The target was the Na+-translocating membrane potential-generating system MpsC domain-containing protein from Cyanophyceae, or possibly one domain of it.

Target sequence: MEEKIPTNCTQLEAILAQQIQALYFNQLGHLPEKVVCNVSDQNLTVIVEHPTTPPERILIENRKNDLAQEVSWNLYKAIEPQLKQLIEQVLKVPVVDMLGSSNTDSDRTSIIVVLAAKPV

Starting minibinder sequence: DVEIFNDELDLSEALPGEKAKVIAFVERLGKGDYIFLFLVKFEGKISWAAIEYKNGKVKFQSDFKPSKKLKKVFEKQLKKLFKKLLKYVEKKNQ

This is the structural model for those sequences.
Amino acid sequence: MEEKIPTNCTQLEAILAQQIQALYFNQLGHLPEKVVCNVSDQNLTVIVEHPTTPPERILIENRKNDLAQEVSWNLYKAIEPQLKQLIEQVLKVPVVDMLGSSNTDSDRTSIIVVLAAKPV
Amino acid sequence: DVEIFNDELDLSEALPGEKAKVIAFVERLGKGDYIFLFLVKFEGKISWAAIEYKNGKVKFQSDFKPSKKLKKVFEKQLKKLFKKLLKYVEKKNQ
Repeated sequence: MEEKIPTNCTQLEAILAQQIQALYFNQLGHLPEKVVCNVSDQNLTVIVEHPTTPPERILIENRKNDLAQEVSWNLYKAIEPQLKQLIEQVLKVPVVDMLGSSNTDSDRTSIIVVLAAKPV
Repeated sequence: DVEIFNDELDLSEALPGEKAKVIAFVERLGKGDYIFLFLVKFEGKISWAAIEYKNGKVKFQSDFKPSKKLKKVFEKQLKKLFKKLLKYVEKKNQ
């Protein structure tokens, strides 16, 4: 008989997604449309939908897409330390590595996180 | 063809001893024409400013809107950094 309900990573994913969305707003003054987190084994995938900030939007509207892409990367790097700390706080495991990629054409930031252990 | 520079803005005229970290991005638009974007970190927040330098003319935009005095010092120091970087990139691209 299966009597135990295992700890559900879905709750951690939802909490993390909400807090990452808040982090973007607090740090950059811009609220992304949606954040999706998926934990699989020792890996976390974070998708940030519509992270484009006003300066990036100005550059894109003026056909400065290469510059907008560079700005997008640097904005990500500027929040990356706080993002790492937030992930560690919510998942209760250390972050070993993070690889972020921003695409201003699709208006999306994708982040792959390697964790030291399975969360819960 | 984007160049990236790290520097600081000296805000001492408005806030003694205060500096703001800056990342500047410069893209050449044509001969003698450039667009500059500045990301300015101050008091834990990131603000931006943009300068389009075209035909010797400057167009300035920014979301940095503190007190009137601080805004003036910010703009003064940002224009000093802009002039420094413009001189550098013009010399490099001759």

All structures and changes in binding described here were computed, and none was measured.

## Mutant 1: position 26

With isoleucine in place of the binder's Val26, binding was predicted to stay about as before. Val26, on the second strand, had no steady contact with the target, and isoleucine added just one carbon to a similar branched side chain. The mutant could not be placed on the target with confidence, so its contacts were uncertain. The starting design remained the reference, the best design so far and the basis for the next mutant.

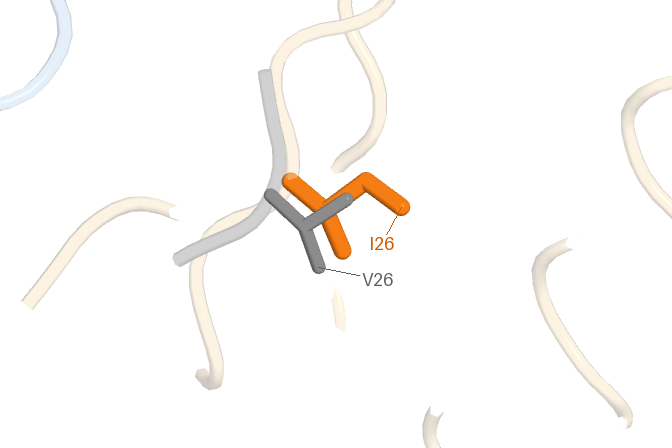
Isoleucine in place of Val26, with the old side chain gray and the new one orange; target residues, blue in these close-ups, were too distant to be drawn here. In every panel, a dashed line is a polar contact in that particular model; some don't hold up in repeat predictions, and the text doesn't count them.

## Mutant 2: position 18

Our calculations indicated that lysine in place of the binder's Glu18 was neutral toward complex formation. The substitution reversed a charge, which can matter greatly near a charged partner. However, this position lay in a loop, and neither side chain made lasting contact with the target, which probably explained the indifference. The reference was unchanged.

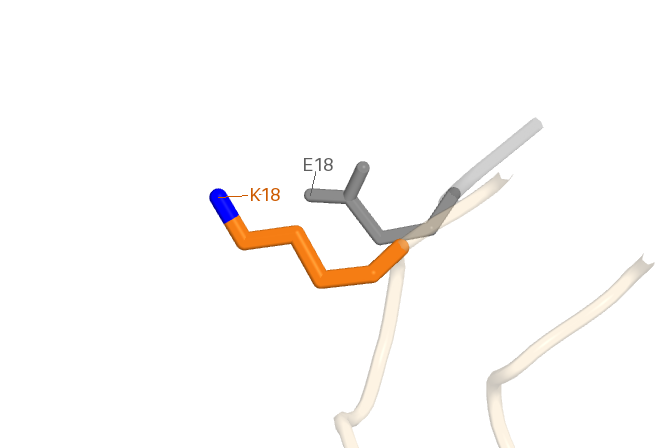
Lysine in place of Glu18, with no target residue near enough to be drawn.

## Mutant 3: position 25

Carrying leucine in place of the binder's Phe25, the modelled complex appeared less stable than the reference. From the second strand, Phe25 had rested against Leu67, Glu70, Val71 and Asn74, along one face of a target helix. The leucine mutant had no reliable docking arrangement. Leucine is hydrophobic too, so the loss suggested that this site also needed the breadth of a flat ring to span neighboring helical turns. Phe25 stayed.

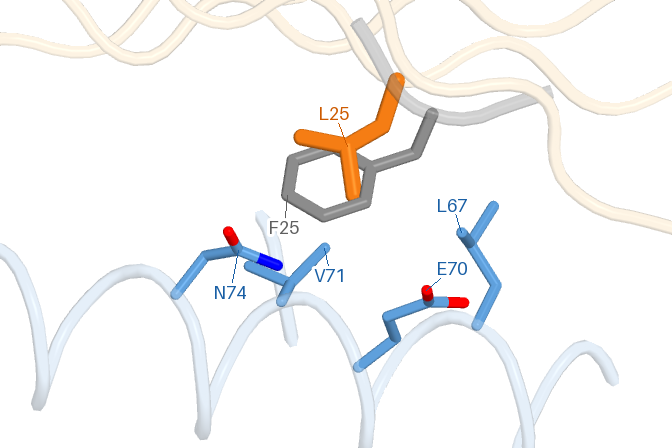
Leucine in place of Phe25, beside the target's Leu67, Glu70, Val71 and Asn74.

## Mutant 4: positions 25 and 27

The mutant with histidine in place of the binder's Phe25 and isoleucine in place of its Glu27 was predicted to bind worse and was dropped. In the reference, both second-strand residues had touched the target's Leu67, with Phe25 extending along the helix to Asn74. The mutant's position on the target was uncertain. Histidine kept a ring, but a smaller and more polar one, plausibly a poor partner for the target's Leu67 and Val71. Because the substitutions came together, neither could be assigned the loss.

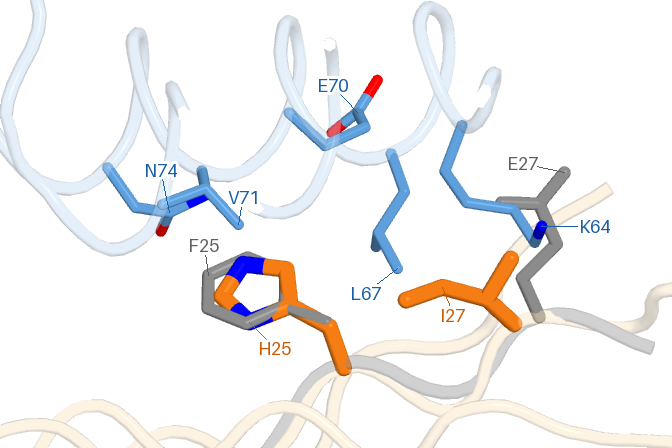
Histidine in place of Phe25 and isoleucine in place of Glu27, laid onto the earlier design's pose near the target's Lys64, Leu67, Glu70, Val71 and Asn74.

## Mutant 5: position 27

Alanine in place of the binder's Glu27 gave a large gain in predicted affinity. The glutamate had lain against the target's Leu67, whereas the alanine met Lys64 in the loop preceding that helix. Elsewhere, the binder's Lys54 gained a hydrogen bond to the target's Asn62.

A carboxylate is costly to strip of water, and a leucine offers it nothing in return. Trimming the side chain to a methyl group may have removed that cost and let the strand settle more comfortably against the target. This mutant became the reference.

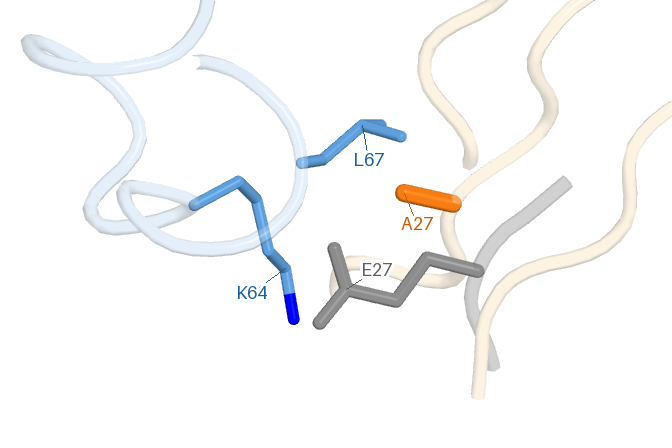
Alanine in place of Glu27, near the target's Lys64 and Leu67.

## Mutant 6: position 46

With tyrosine in place of the binder's Ile46, binding was predicted to be much looser. Ile46, on the fourth strand, had nestled against the target's Leu28 and Ala78, while its backbone formed a hydrogen bond with the backbone of the target's Gln27. No dependable bound structure emerged for the mutant. A long, rigid ring tipped with a hydroxyl was probably too much for a space suited to a compact aliphatic group. Ile46 was retained.

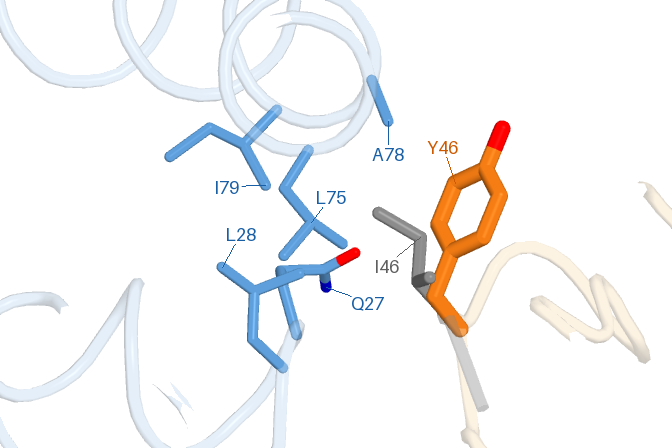
Tyrosine in place of Ile46, among the target's Gln27, Leu28, Leu75, Ala78 and Ile79.

## Mutant 7: position 4

Our calculations indicated that methionine in place of the binder's Ile4 made little difference to complex formation. The isoleucine, on the first strand, had leaned on the target's Glu70, and the more flexible methionine only grazed Glu70 and Asn74. Contact between a nonpolar side chain and these polar residues seemed to contribute little either way. The reference kept Ile4.

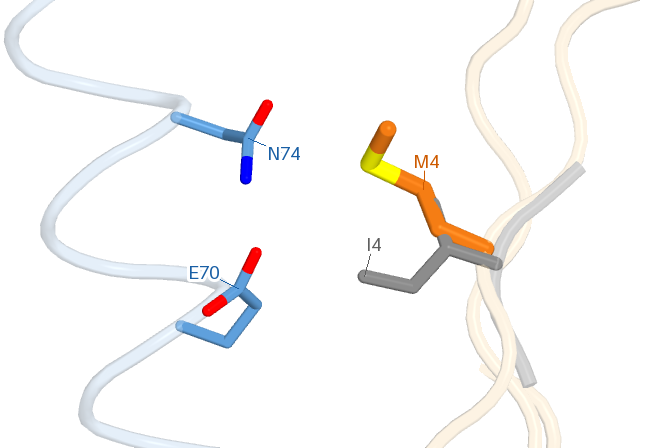
Methionine in place of Ile4, near the target's Glu70 and Asn74.

## Mutant 8: positions 25 and 37

Carrying tryptophan in place of the binder's Phe25 and tyrosine in place of its Leu37, the modelled complex appeared far less stable than the reference. Phe25 had covered the target helix from Leu67 to Asn74, and Leu37, on the third strand, had touched the target's Pro55 and Val71. Both original side chains thus converged on Val71. Enlarging them together may have overcrowded that region, although the mutant's pose was too uncertain to show this and the separate effects were unknown. Neither substitution was kept.

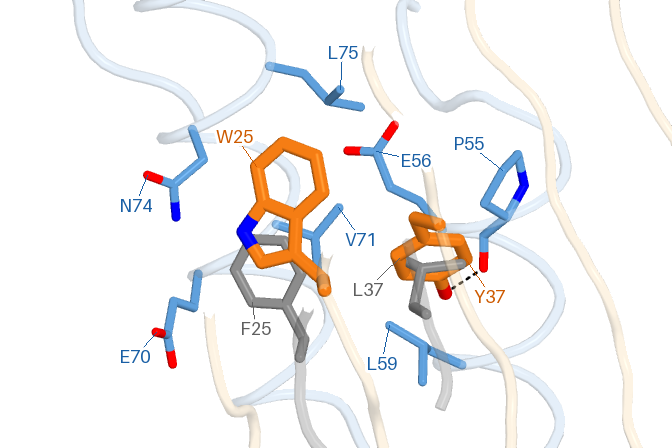
Tryptophan in place of Phe25 and tyrosine in place of Leu37, with the target's Pro55, Glu56, Leu59, Glu70, Val71, Asn74 and Leu75.

## Mutant 9: position 23

The mutant with leucine in place of the binder's Ile23 showed neither gain nor loss in predicted binding. Isoleucine, on the second strand, had only brushed the target's Asn74, and leucine made fuller contact with it. Closer contact did not bring a benefit, perhaps because a hydrocarbon side chain cannot hydrogen-bond to an asparagine amide. The reference stood.

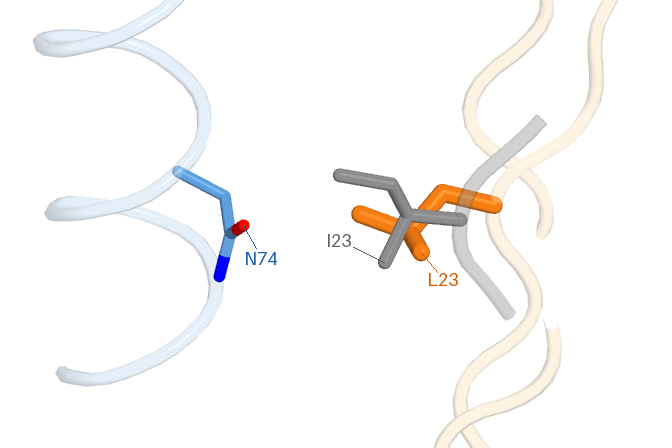
Leucine in place of Ile23, next to the target's Asn74.

## Mutant 10: position 37

Isoleucine in place of the binder's Leu37 produced a large rise in predicted affinity. Leucine had contacted the target's Pro55 and Val71, while isoleucine contacted Pro55 and Leu59. Nearby, the binder's Ile35 gained contact with the target's Ile58 and Asn62, and the binder's Trp48 lost its contact with Ile58.

The two side chains are isomers, so the difference lay in shape. Isoleucine branches nearer the backbone and suits a strand well. Removing leucine's forked tip may also have eased the fit of the sheet against the target. This mutant became the reference.

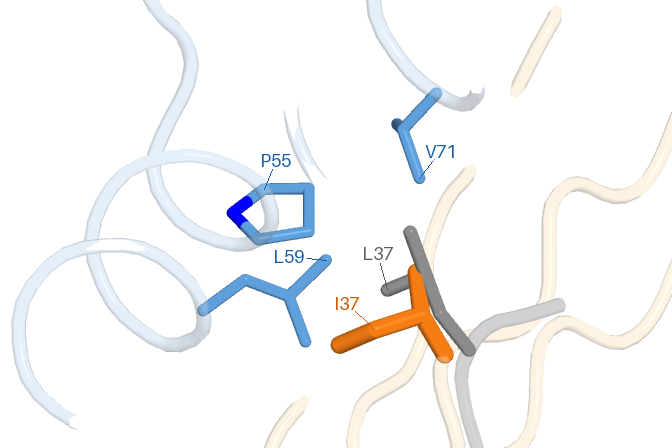
Isoleucine in place of Leu37, with the target's Pro55, Leu59 and Val71.

## Mutant 11: positions 37 and 45

With glutamate in place of the binder's Ile37 and arginine in place of its Lys45, binding was predicted to be looser. Glutamate still lay against the target's Pro55 and Leu59, though the binder's Ile35 lost touch with the target's Ile58. On the fourth strand, arginine skimmed the target's Asn26 and Gln27 just as lysine had. A charge placed among nonpolar residues seemed the likelier cause, but neither substitution was tested alone. Both were discarded.

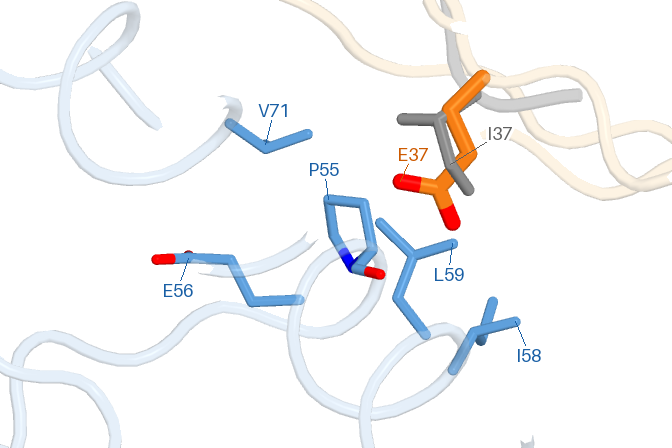
Glutamate in place of Ile37, surrounded by the target's Pro55, Glu56, Ile58, Leu59 and Val71.

## Mutant 12: position 28

Our calculations indicated that glutamate in place of the binder's Arg28 neither favored nor disfavored complex formation. This second-strand residue hydrogen-bonded to the target's Lys64 through its backbone, and the bond survived the charge reversal. Elsewhere, the binder's Trp48 regained the target's Ile58, while the binder's Ile35 lost Ile58 and Asn62. A hydrogen bond from the backbone of the binder's Gly44 to the target's Gln82 also disappeared. These shifts had no clear net effect, and Arg28 stayed.

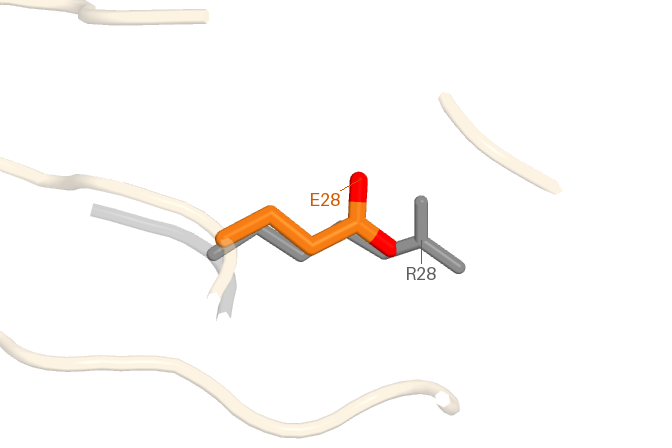
Glutamate in place of Arg28, with no target residue within drawing range.

## Mutant 13: position 28

Carrying glutamine in place of the binder's Arg28, the modelled complex appeared about as stable as the reference. The backbone bond to the target's Lys64 persisted, and the binder's Trp48, Ile35 and Gly44 changed contacts as in the glutamate mutant. Positive, negative and neutral side chains had now fared alike, suggesting that this position contributed mainly through its backbone. The reference was unchanged.

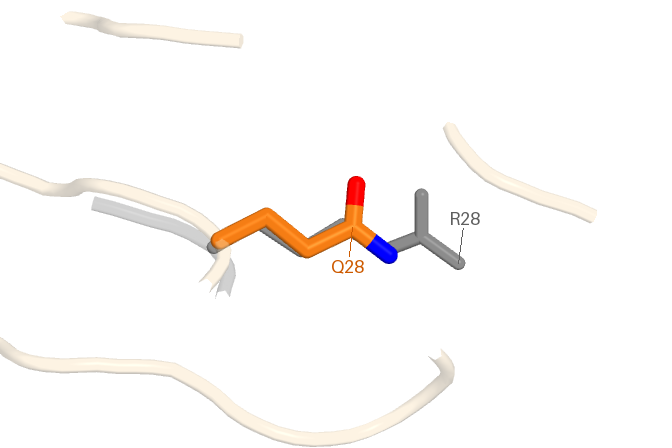
Glutamine in place of Arg28, again without a target residue close enough to show.

## Mutant 14: position 2

The mutant with isoleucine in place of the binder's Val2 was predicted to bind about equally well and was set aside. Valine, at the start of the first strand, had touched the target's Leu67. Isoleucine kept that contact and also reached Asp66, while the binder's Ile35 lost contact with the target's Ile58. An extra carbon beside a charged aspartate presumably offered little hydrophobic benefit.

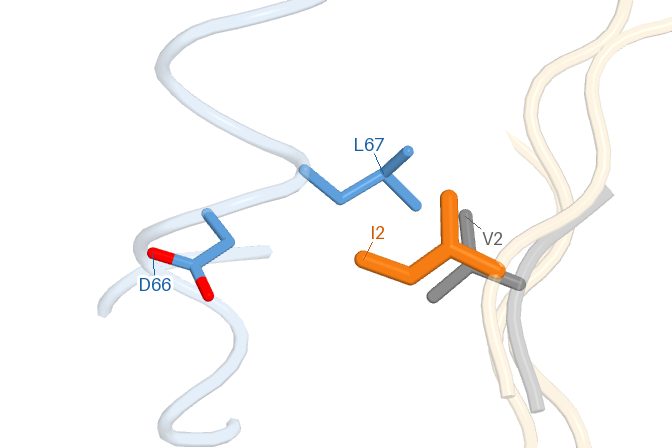
Isoleucine in place of Val2, beside the target's Asp66 and Leu67.

## Mutant 15: positions 23 and 63

Lysine in place of the binder's Ile23, together with phenylalanine in place of its Asp63, gave a gain in predicted affinity. Where isoleucine had scarcely reached the target's Asn74, lysine formed a hydrogen bond with it. On the fifth strand, aspartate had just grazed the target's Leu28, whereas phenylalanine lay across Gln27, Leu28 and Gly29.

Other binder residues adjusted as well. Ile37 gained the target's Val71, Leu39 gained Asn74, and Trp48 formed a hydrogen bond to the backbone of Leu28. Ile46 gave up its contact with the target's Leu28 and its backbone bond to Gln27.

Each substitution made chemical sense, one supplying a donor to an amide and the other a nonpolar ring to a leucine, but their shares of the gain could not be separated. Both were carried into the new reference.

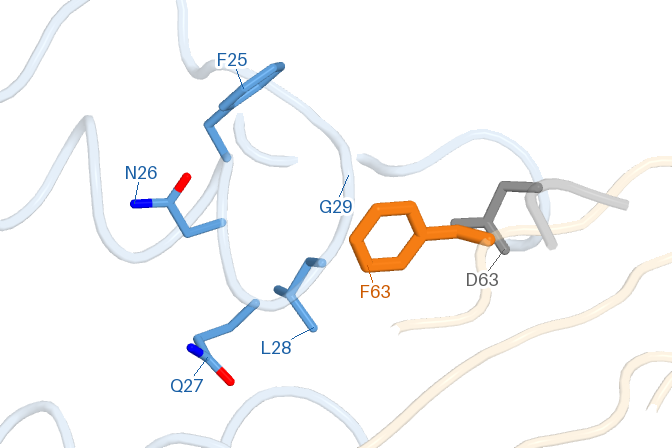
Phenylalanine in place of Asp63, with the target's Phe25, Asn26, Gln27, Leu28 and Gly29.

## Mutant 16: position 37

With alanine in place of the binder's Ile37, binding was predicted to remain much as before. Isoleucine had sat against the target's Pro55, Leu59 and Val71, which alanine touched only lightly, and the binder's Ile4 gained contact with the target's Leu67. The contacts did not readily explain why so much side chain was dispensable. The result hinted that the earlier gain at this position owed more to removing an awkward leucine than to filling space, although the surrounding design had since changed. The reference kept Ile37.

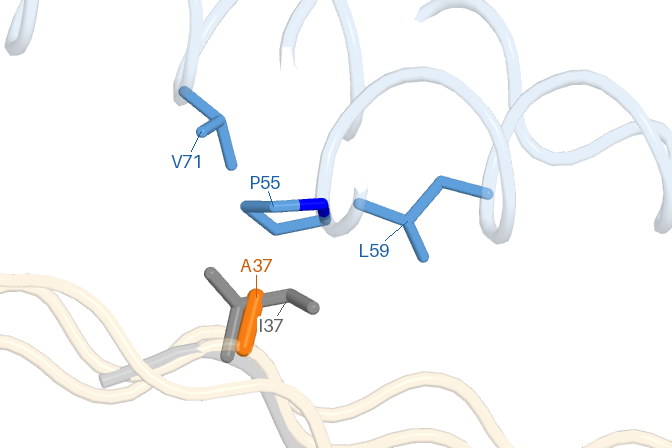
Alanine in place of Ile37, facing the target's Pro55, Leu59 and Val71.

## Mutant 17: position 39

Our calculations indicated that glutamine in place of the binder's Leu39 strongly disfavored complex formation. From the third strand, leucine had pressed against the target's Val71, Asn74 and Leu75, while glutamine kept only a faint contact with Leu75. Hydrogen bonds from the binder's Lys23 to the target's Asn74, and from its Lys65 to the backbone of the target's Asn26, were also lost. A polar amide probably suited this largely hydrophobic site poorly and unsettled the wider interface. Leu39 was retained.

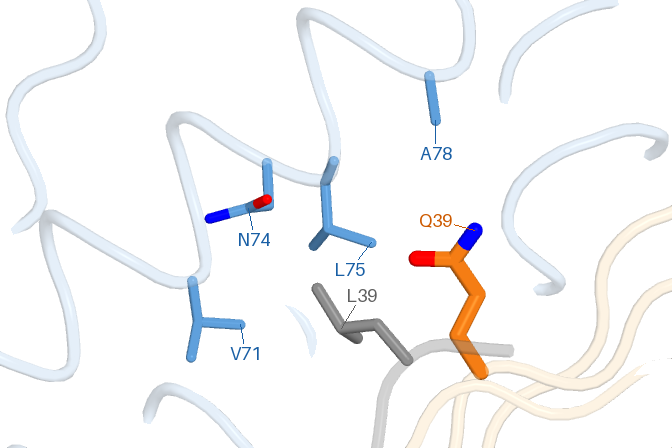
Glutamine in place of Leu39, near the target's Val71, Asn74, Leu75 and Ala78.

## The final design

The best design overall was mutant 15, which carried Lys23, Ala27, Ile37 and Phe63. It was predicted to bind far better than the starting design, and its interface was modelled with confidence.

Final sequence: DVEIFNDELDLSEALPGEKAKVKAFVARLGKGDYIFIFLVKFEGKISWAAIEYKNGKVKFQSFFKPSKKLKKVFEKQLKKLFKKLLKYVEKKNQ

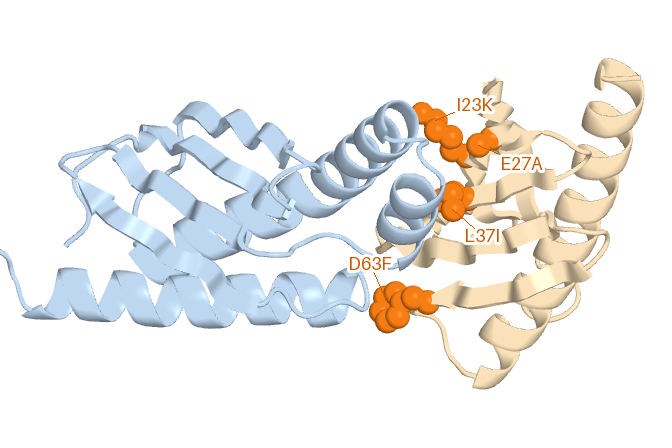
The whole final complex, with the target pale blue, the binder pale orange and the side chains that differ from the start as orange spheres.

## What the target wanted

The predictions favored a binder sheet that laid well-fitted nonpolar side chains against the target's helices. The binder's Phe25 covered the target's Leu67 to Asn74, its Leu39 met Val71 and Leu75, and its Ile46 met Leu75 and Ala78. These positions appeared to need a phenyl ring, a hydrophobic aliphatic chain and a compact branched chain, respectively. The largest predicted gains came from subtler fitting: a small alanine at binder position 27, and isoleucine at 37, where alanine later served about as well.

Around this core, the predictions favored the pairing of the binder's Lys23, bonded to the target's Asn74, with its Phe63, resting on the target's Gln27 to Gly29. Binder positions 2, 4, 18, 26 and 28 were indifferent to the substitutions tried.

The predictions argued against leucine at binder position 25, tyrosine at 46, glutamine at 39, and a return to glutamate at 27 or leucine at 37. Less certainly, since they were tested only in pairs, they also argued against histidine or tryptophan at 25 and tyrosine or glutamate at 37.